# Fitting a nanobody to a DUF6876 protein

A surface that mixes exposed hydrocarbon with charge poses a chemical problem: a partner must cover the greasy patches without stranding polar groups away from water. The target here, a DUF6876 domain-containing protein from Weeksellaceae, offers such a surface along a helix and a neighboring strand. The binder is a nanobody, with recognition loops CDR1, CDR2 and CDR3.

Target sequence: MRITDGVKAVADEEKCYWFLDAIVSYQFEEKFKNQEFQVWKIQRIEETKFKLSATNGNKKILVTQDIEYSDFFFSEFTIWKEGGVLLLPSEH

Starting nanobody: QVQLVESGGGLVQAGDSLRLACAASGITFSIRVMGWFRQAPGKEREYIARILWSGNLTYYADSVKGRYTISRDNAKNTAYLQMNSLKPEDTANYYCAALVFTESFGYVSAALYWGQGTQVTVSS

In silico complex, binder last:
Amino acid sequence: MRITDGVKAVADEEKCYWFLDAIVSYQFEEKFKNQEFQVWKIQRIEETKFKLSATNGNKKILVTQDIEYSDFFFSEFTIWKEGGVLLLPSEH
Amino acid sequence: QVQLVESGGGLVQAGDSLRLACAASGITFSIRVMGWFRQAPGKEREYIARILWSGNLTYYADSVKGRYTISRDNAKNTAYLQMNSLKPEDTANYYCAALVFTESFGYVSAALYWGQGTQVTVSS
Repeated sequence: MRITDGVKAVADEEKCYWFLDAIVSYQFEEKFKNQEFQVWKIQRIEETKFKLSATNGNKKILVTQDIEYSDFFFSEFTIWKEGGVLLLPSEH
Repeated sequence: QVQLVESGGGLVQAGDSLRLACAASGITFSIRVMGWFRQAPGKEREYIARILWSGNLTYYADSVKGRYTISRDNAKNTAYLQMNSLKPEDTANYYCAALVFTESFGYVSAALYWGQGTQVTVSS
């Protein structure tokens, strides 16, 4: 799997590599093997708590997971997975 | 290069507990996720538990949730799988796995490395 320079730059600046690690780790589950396009999000729900989610781009929820702690600065961050590549929506 | 060695498997009775260990060696600073798969004869490999290198996120398959706990010891580069209330259907070969990011030819790629497996057999 490849990661664009844009995704890497945000991960470096915001120290959110755990989000990339989580995305990639889910790809080894069976329900993700046939999902060619995925929209991954982290969304702040409290000061340090987030919700991680993925959809297939057609409003089908693939996974949600509560994140008990992250120091991520912004209220949300979105990464697309298209084929074997993680990219920012702006890089599409 | 990452090498993974599992230990702690064996034969136990239903209701017993076991603790598996997975020791990583080699270029361990590149490991991002450590976890466990299992495979029973004639079945597909199942991703049952994983923990991020940061330690802030764990995942469990529904089949083991509440009975298994994954943890890590950063000083020993070791992940542990505590398995409680074991059932005969938990019988499988258990594989440690490590997710590693690598750079090659100006690209960043991710690869999953495997241990050789350790057998867990739960008798009724």

All structures and outcomes here are computed by a prediction model, and none comes from an assay. Numbering is sequential along each chain and follows no antibody scheme. Every change is made in the nanobody, and each mutant is built on and compared with the running best.

## Leucine 52 to proline

Leu52, in CDR2, rests against target Trp18, Asp21 and Ala22. The proline mutant's affinity is estimated to be far lower than that of the starting design. No reliable bound arrangement emerges, so the cause is uncertain, but proline may distort the loop's backbone.

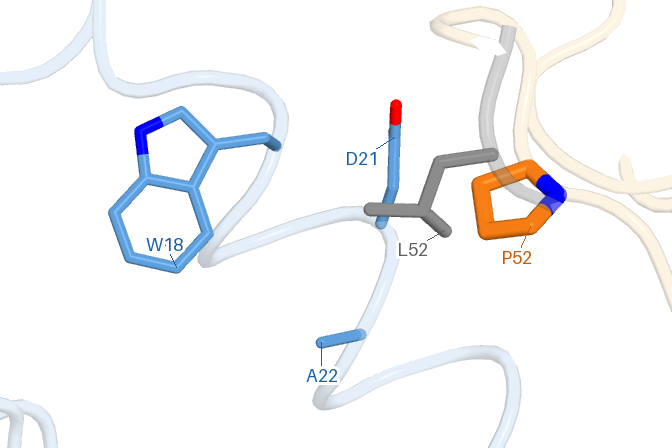
Leucine 52 to proline near target Trp18, Asp21 and Ala22, with the old side chain gray, the new one orange and target residues blue. Here and below, any dashes link polar atoms that lie close in one sampled model; a bond that most other predictions lack is treated as absent in the text.

## Phenylalanine 101 to tyrosine

Phe101, in CDR3, touches target Val24. With tyrosine here, predicted binding is greatly improved, and the mutant becomes the running best. The ring keeps Val24 and adds hydrogen bonds to the side chain and backbone of target Asp21. The hydroxyl probably supplies a polar partner at no cost in packing.

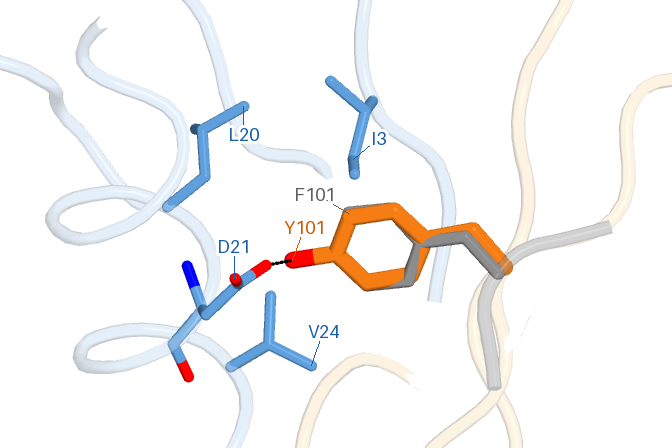
Phenylalanine 101 to tyrosine near target Ile3, Leu20, Asp21 and Val24.

## Tyrosine 101 to arginine, valine 108 to leucine

Tyr101 engages target Asp21 and Val24, while Val108, also in CDR3, touches target Ile3 and Lys8 and pairs its backbone with Ile3. Together the changes leave the modelled hold much looser. Arg101 finds no lasting partner, and Leu108 touches target Ile3 and Leu20 without the backbone bond. Either change could be responsible.

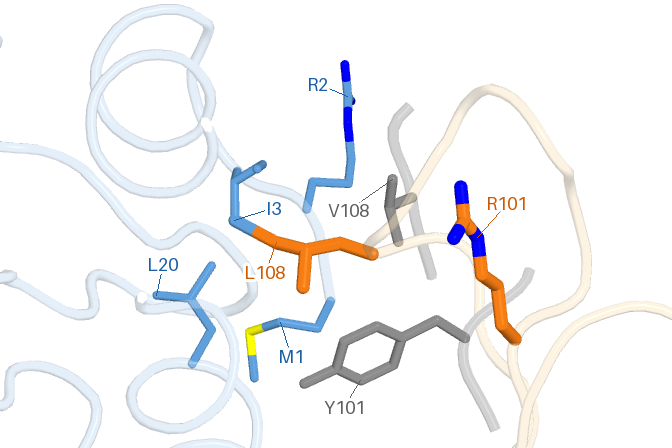
Tyrosine 101 to arginine and valine 108 to leucine near target Met1, Arg2, Ile3 and Leu20, with the old binder overlaid on the new pose.

## Tyrosine 101 to glutamate

Tyr101, with its bonds to target Asp21 and packing on Val24, is now replaced alone. Under glutamate, computed binding is far worse. Glu101 makes no stable contact, and the binder's Val108 loses its backbone bond. The likely costs are the missing ring and an acid placed near target Asp21.

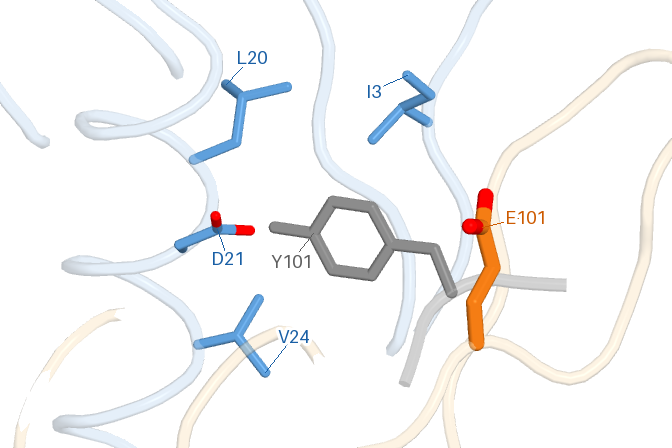
Tyrosine 101 to glutamate near target Ile3, Leu20, Asp21 and Val24.

## Tyrosine 107 to aspartate

Tyr107, in CDR3, lies against target Arg2. After the change to aspartate, the interface is predicted to be less stable. Asp107 only grazes Arg2 and forms no salt bridge, suggesting that opposite charge cannot replace a ring's broad contact here.

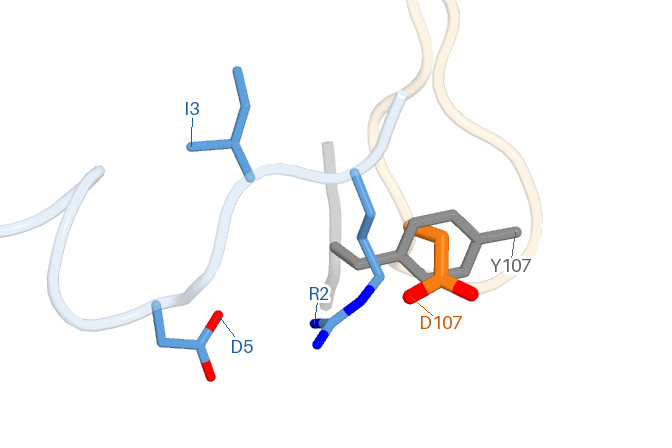
Tyrosine 107 to aspartate near target Arg2, Ile3 and Asp5.

## Alanine 110 to tyrosine

Ala110, in CDR3, makes only a backbone hydrogen bond with target Met1. The tyrosine mutant's affinity is estimated to be higher, making it the running best. Tyr110 keeps that bond, covers target Leu20, Asp21 and Val24, and hydrogen-bonds to Asp21. The binder's Tyr101 yields this spot and instead packs against and bonds to target Tyr17. Two rings probably cover more of the helix than one.

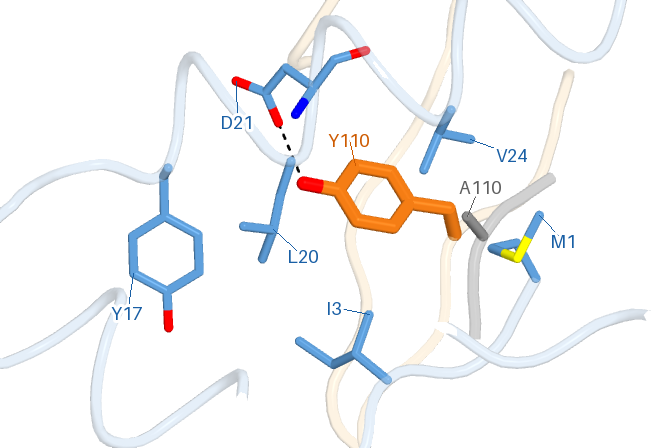
Alanine 110 to tyrosine near target Met1, Tyr17, Leu20, Asp21 and Val24.

## Serine 109 to phenylalanine, tyrosine 110 to valine

Ser109, in CDR3, touches target Arg2, and Tyr110 spans target Leu20, Asp21 and Val24. With both changes, binding is expected to be severely compromised. Phe109 still meets Arg2, but Val110 reaches only target Met1 and Val24. Lost helix contact is a plausible cause, though the two effects cannot be separated.

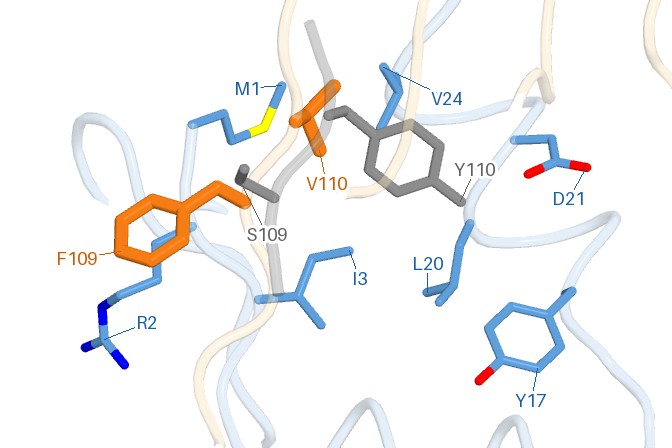
Serine 109 to phenylalanine and tyrosine 110 to valine near target Met1, Arg2, Leu20, Asp21 and Val24.

## Asparagine 56 to glycine

Asn56, in CDR2, has no persistent contact with the target. Glycine leaves the predicted hold about as it was, and is not kept. It makes no contact either, so this side chain probably contributes little.

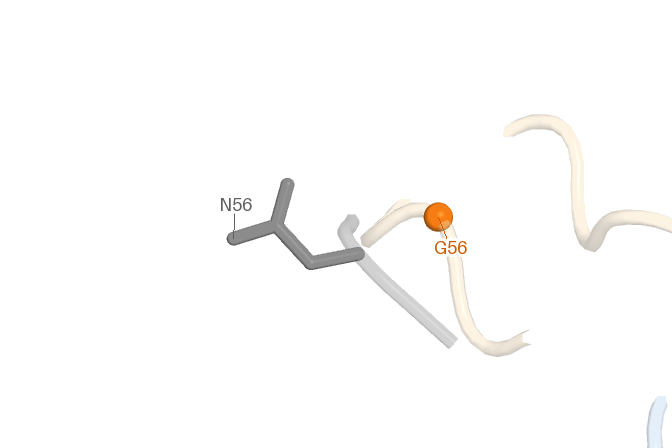
Asparagine 56 to glycine, with no target residue near enough to draw.

## Leucine 57 to threonine, valine 108 to tyrosine

Leu57, in CDR2, packs against target Gln65 and Ile67, and Val108 against target Ile3 and Lys8. Under the pair, modelled binding is better, and both changes enter the running best. Thr57 merely brushes Gln65. Tyr108 retains valine's contacts, including the backbone bond to Ile3, and reaches target Asp5, while the binder's Tyr47 and Arg50 gain contacts along the helix. The larger ring may help, but neither change is tested alone.

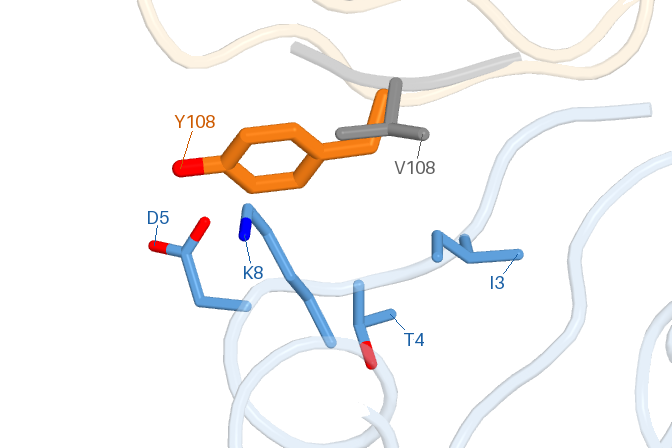
Valine 108 to tyrosine near target Ile3, Thr4, Asp5 and Lys8.

## Tyrosine 107 to phenylalanine, tyrosine 110 to glutamine

Tyr107 touches target Arg2, and Tyr110 bonds to target Met1 and Asp21 while covering Leu20 and Val24. After both changes, the computed interface is much less stable. Phe107 loses Arg2. Gln110 keeps an Asp21 hydrogen bond and touches Val24, but loses Met1 and Leu20. The binder's Glu103 also loses its salt bridge to target Lys8. Both changes may contribute.

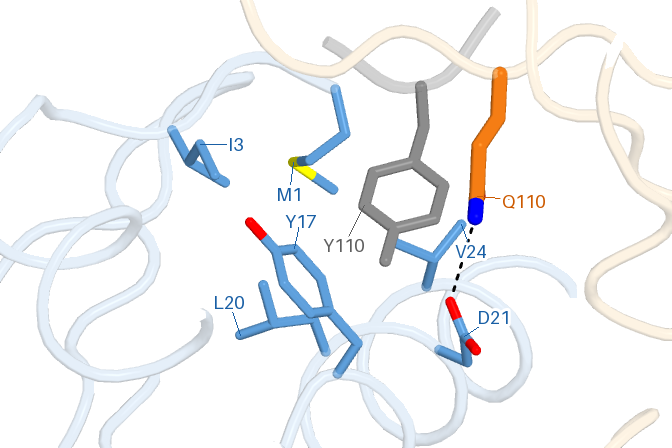
Tyrosine 110 to glutamine near target Met1, Leu20, Asp21 and Val24.

## Tyrosine 110 to alanine

This change alone removes the ring lying over target Leu20, Asp21 and Val24. The mutant's affinity is estimated to be lower than that of the running best. Ala110 retains just the backbone bond to target Met1. The binder's Tyr101 returns to target Asp21 but apparently cannot compensate, which supports a contribution from the Tyr110 side chain itself.

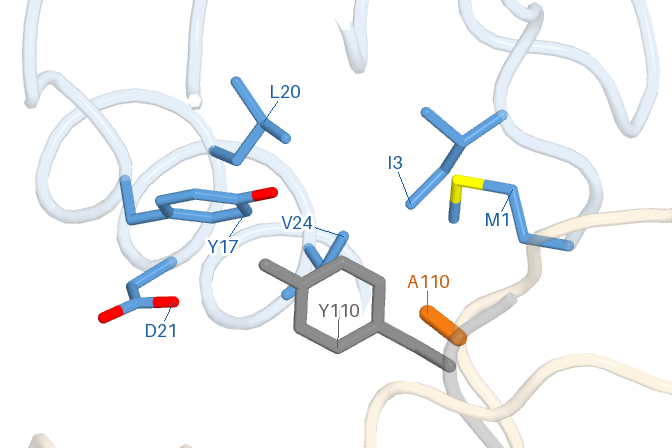
Tyrosine 110 to alanine near target Met1, Leu20, Asp21 and Val24.

## Arginine 32 to proline

Arg32, in CDR1, forms a salt bridge with target Asp21. With proline, predicted binding is essentially untouched, and arginine stays. Pro32 still touches Asp21, and the binder's Val33 and Ala97 gain contact with target Phe28. Either the bridge is worth little or the new packing offsets its loss.

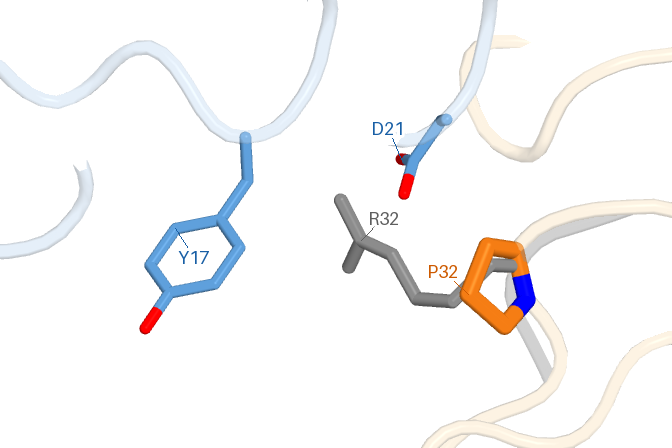
Arginine 32 to proline near target Tyr17 and Asp21.

## Serine 109 to valine

Ser109 sits against target Arg2. Valine leaves the modelled hold much as before, and is not carried forward. It only skims target Met1 and Arg2, so the added hydrocarbon seems to find little to cover.

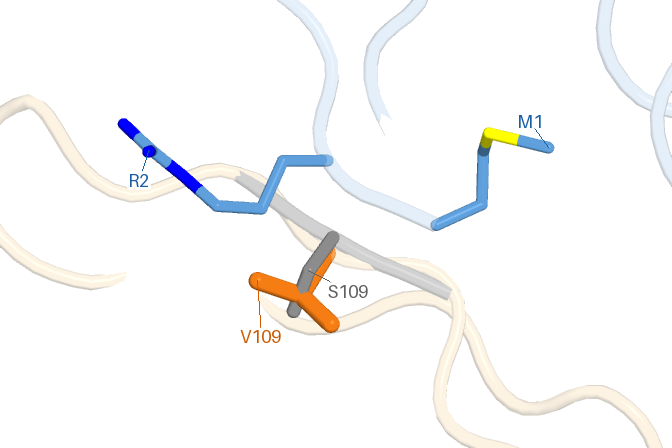
Serine 109 to valine near target Met1 and Arg2.

## Leucine 99 to isoleucine

Leu99, in CDR3, contacts target Val24, Ser25 and Phe28. Under isoleucine, computed binding is about the same, and leucine remains. Ile99 loses Ser25 but keeps both hydrophobic partners, which are probably the ones that matter.

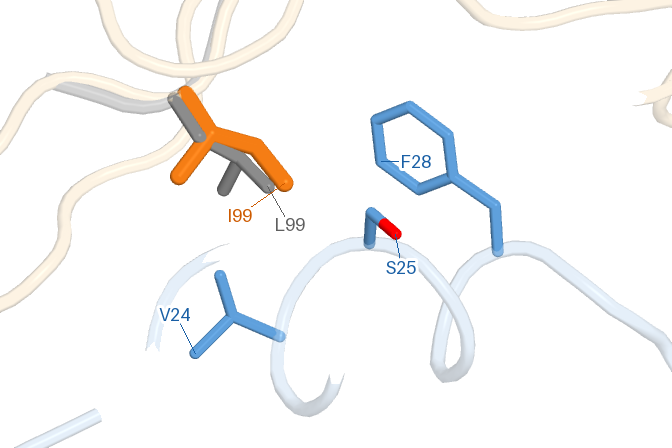
Leucine 99 to isoleucine near target Val24, Ser25 and Phe28.

## Tyrosine 101 to tryptophan

In the running best, Tyr101 packs against target Ile3 and Tyr17. With tryptophan, the interface is predicted to be about as stable, and tyrosine is retained. Trp101 keeps both contacts and adds target Lys8, whose salt bridge to the binder's Glu103 disappears. With Tyr110 occupying target Asp21, position 101 seems mainly to need an aromatic surface.

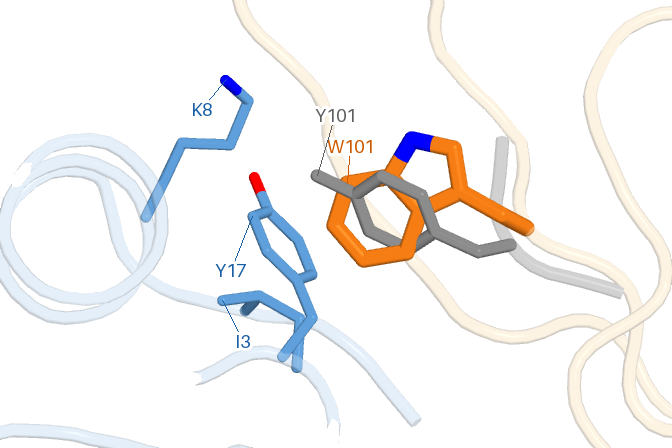
Tyrosine 101 to tryptophan near target Ile3, Lys8 and Tyr17.

## Tyrosine 107 to histidine

Tyr107 again starts against target Arg2. The histidine mutant's affinity is estimated to be close to that of the running best, which stands. His107 preserves the contact that aspartate and phenylalanine fail to hold, suggesting that a ring with a polar group suits this arginine.

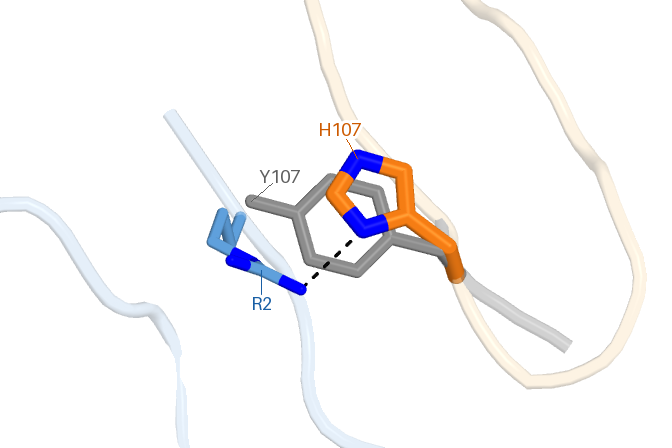
Tyrosine 107 to histidine near target Arg2.

## Serine 54 to isoleucine

Ser54, in CDR2, makes glancing contact with target Asp21. With isoleucine, binding is expected to be largely unaffected, and serine stays. Ile54 settles on no target residue, so this position appears peripheral.

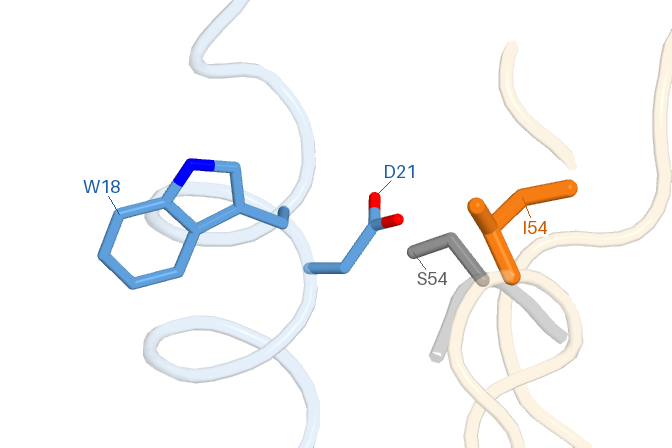
Serine 54 to isoleucine near target Trp18 and Asp21.

## The resulting design

The best design overall carries leucine 57 to threonine, phenylalanine 101 to tyrosine, valine 108 to tyrosine and alanine 110 to tyrosine. Its interface is modelled with confidence, and its predicted binding is far better than that of the start.

Final nanobody: QVQLVESGGGLVQAGDSLRLACAASGITFSIRVMGWFRQAPGKEREYIARILWSGNTTYYADSVKGRYTISRDNAKNTAYLQMNSLKPEDTANYYCAALVYTESFGYYSYALYWGQGTQVTVSS

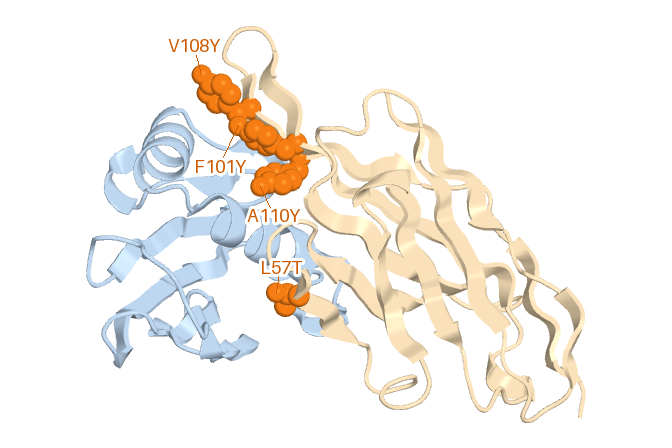
The final complex, with the target pale blue, the binder pale orange and the changed side chains as orange spheres.

## What this target asks of a binder

The predictions favor an aromatic CDR3 that bridges the target's first strand and adjacent helix. Binder position 110 is best served by tyrosine, which covers target Leu20 and Val24 while hydrogen-bonding to Asp21. Position 101 then takes tyrosine or tryptophan against target Ile3 and Tyr17, and position 107 takes tyrosine or histidine against target Arg2. The backbones at 108 and 110 pair with target Ile3 and Met1. Tyrosine fits at 108, though its benefit is seen only alongside Thr57.

Farther along the helix, leucine or isoleucine at binder position 99 covers target Val24 and Phe28. The binder's Tyr47, Arg50, Tyr59 and Leu112 also engage this end, but their importance is untested. Binder positions 32, 54, 56 and 109 tolerate the single changes tried without gain.

The predictions disfavor proline at 52, acids at 101 and 107, and alanine at 110. Arginine at 101 and valine or glutamine at 110 are also suspect, although they appear only in double mutants. The target's charges seem better met by polar rings that also pack than by opposite charge alone.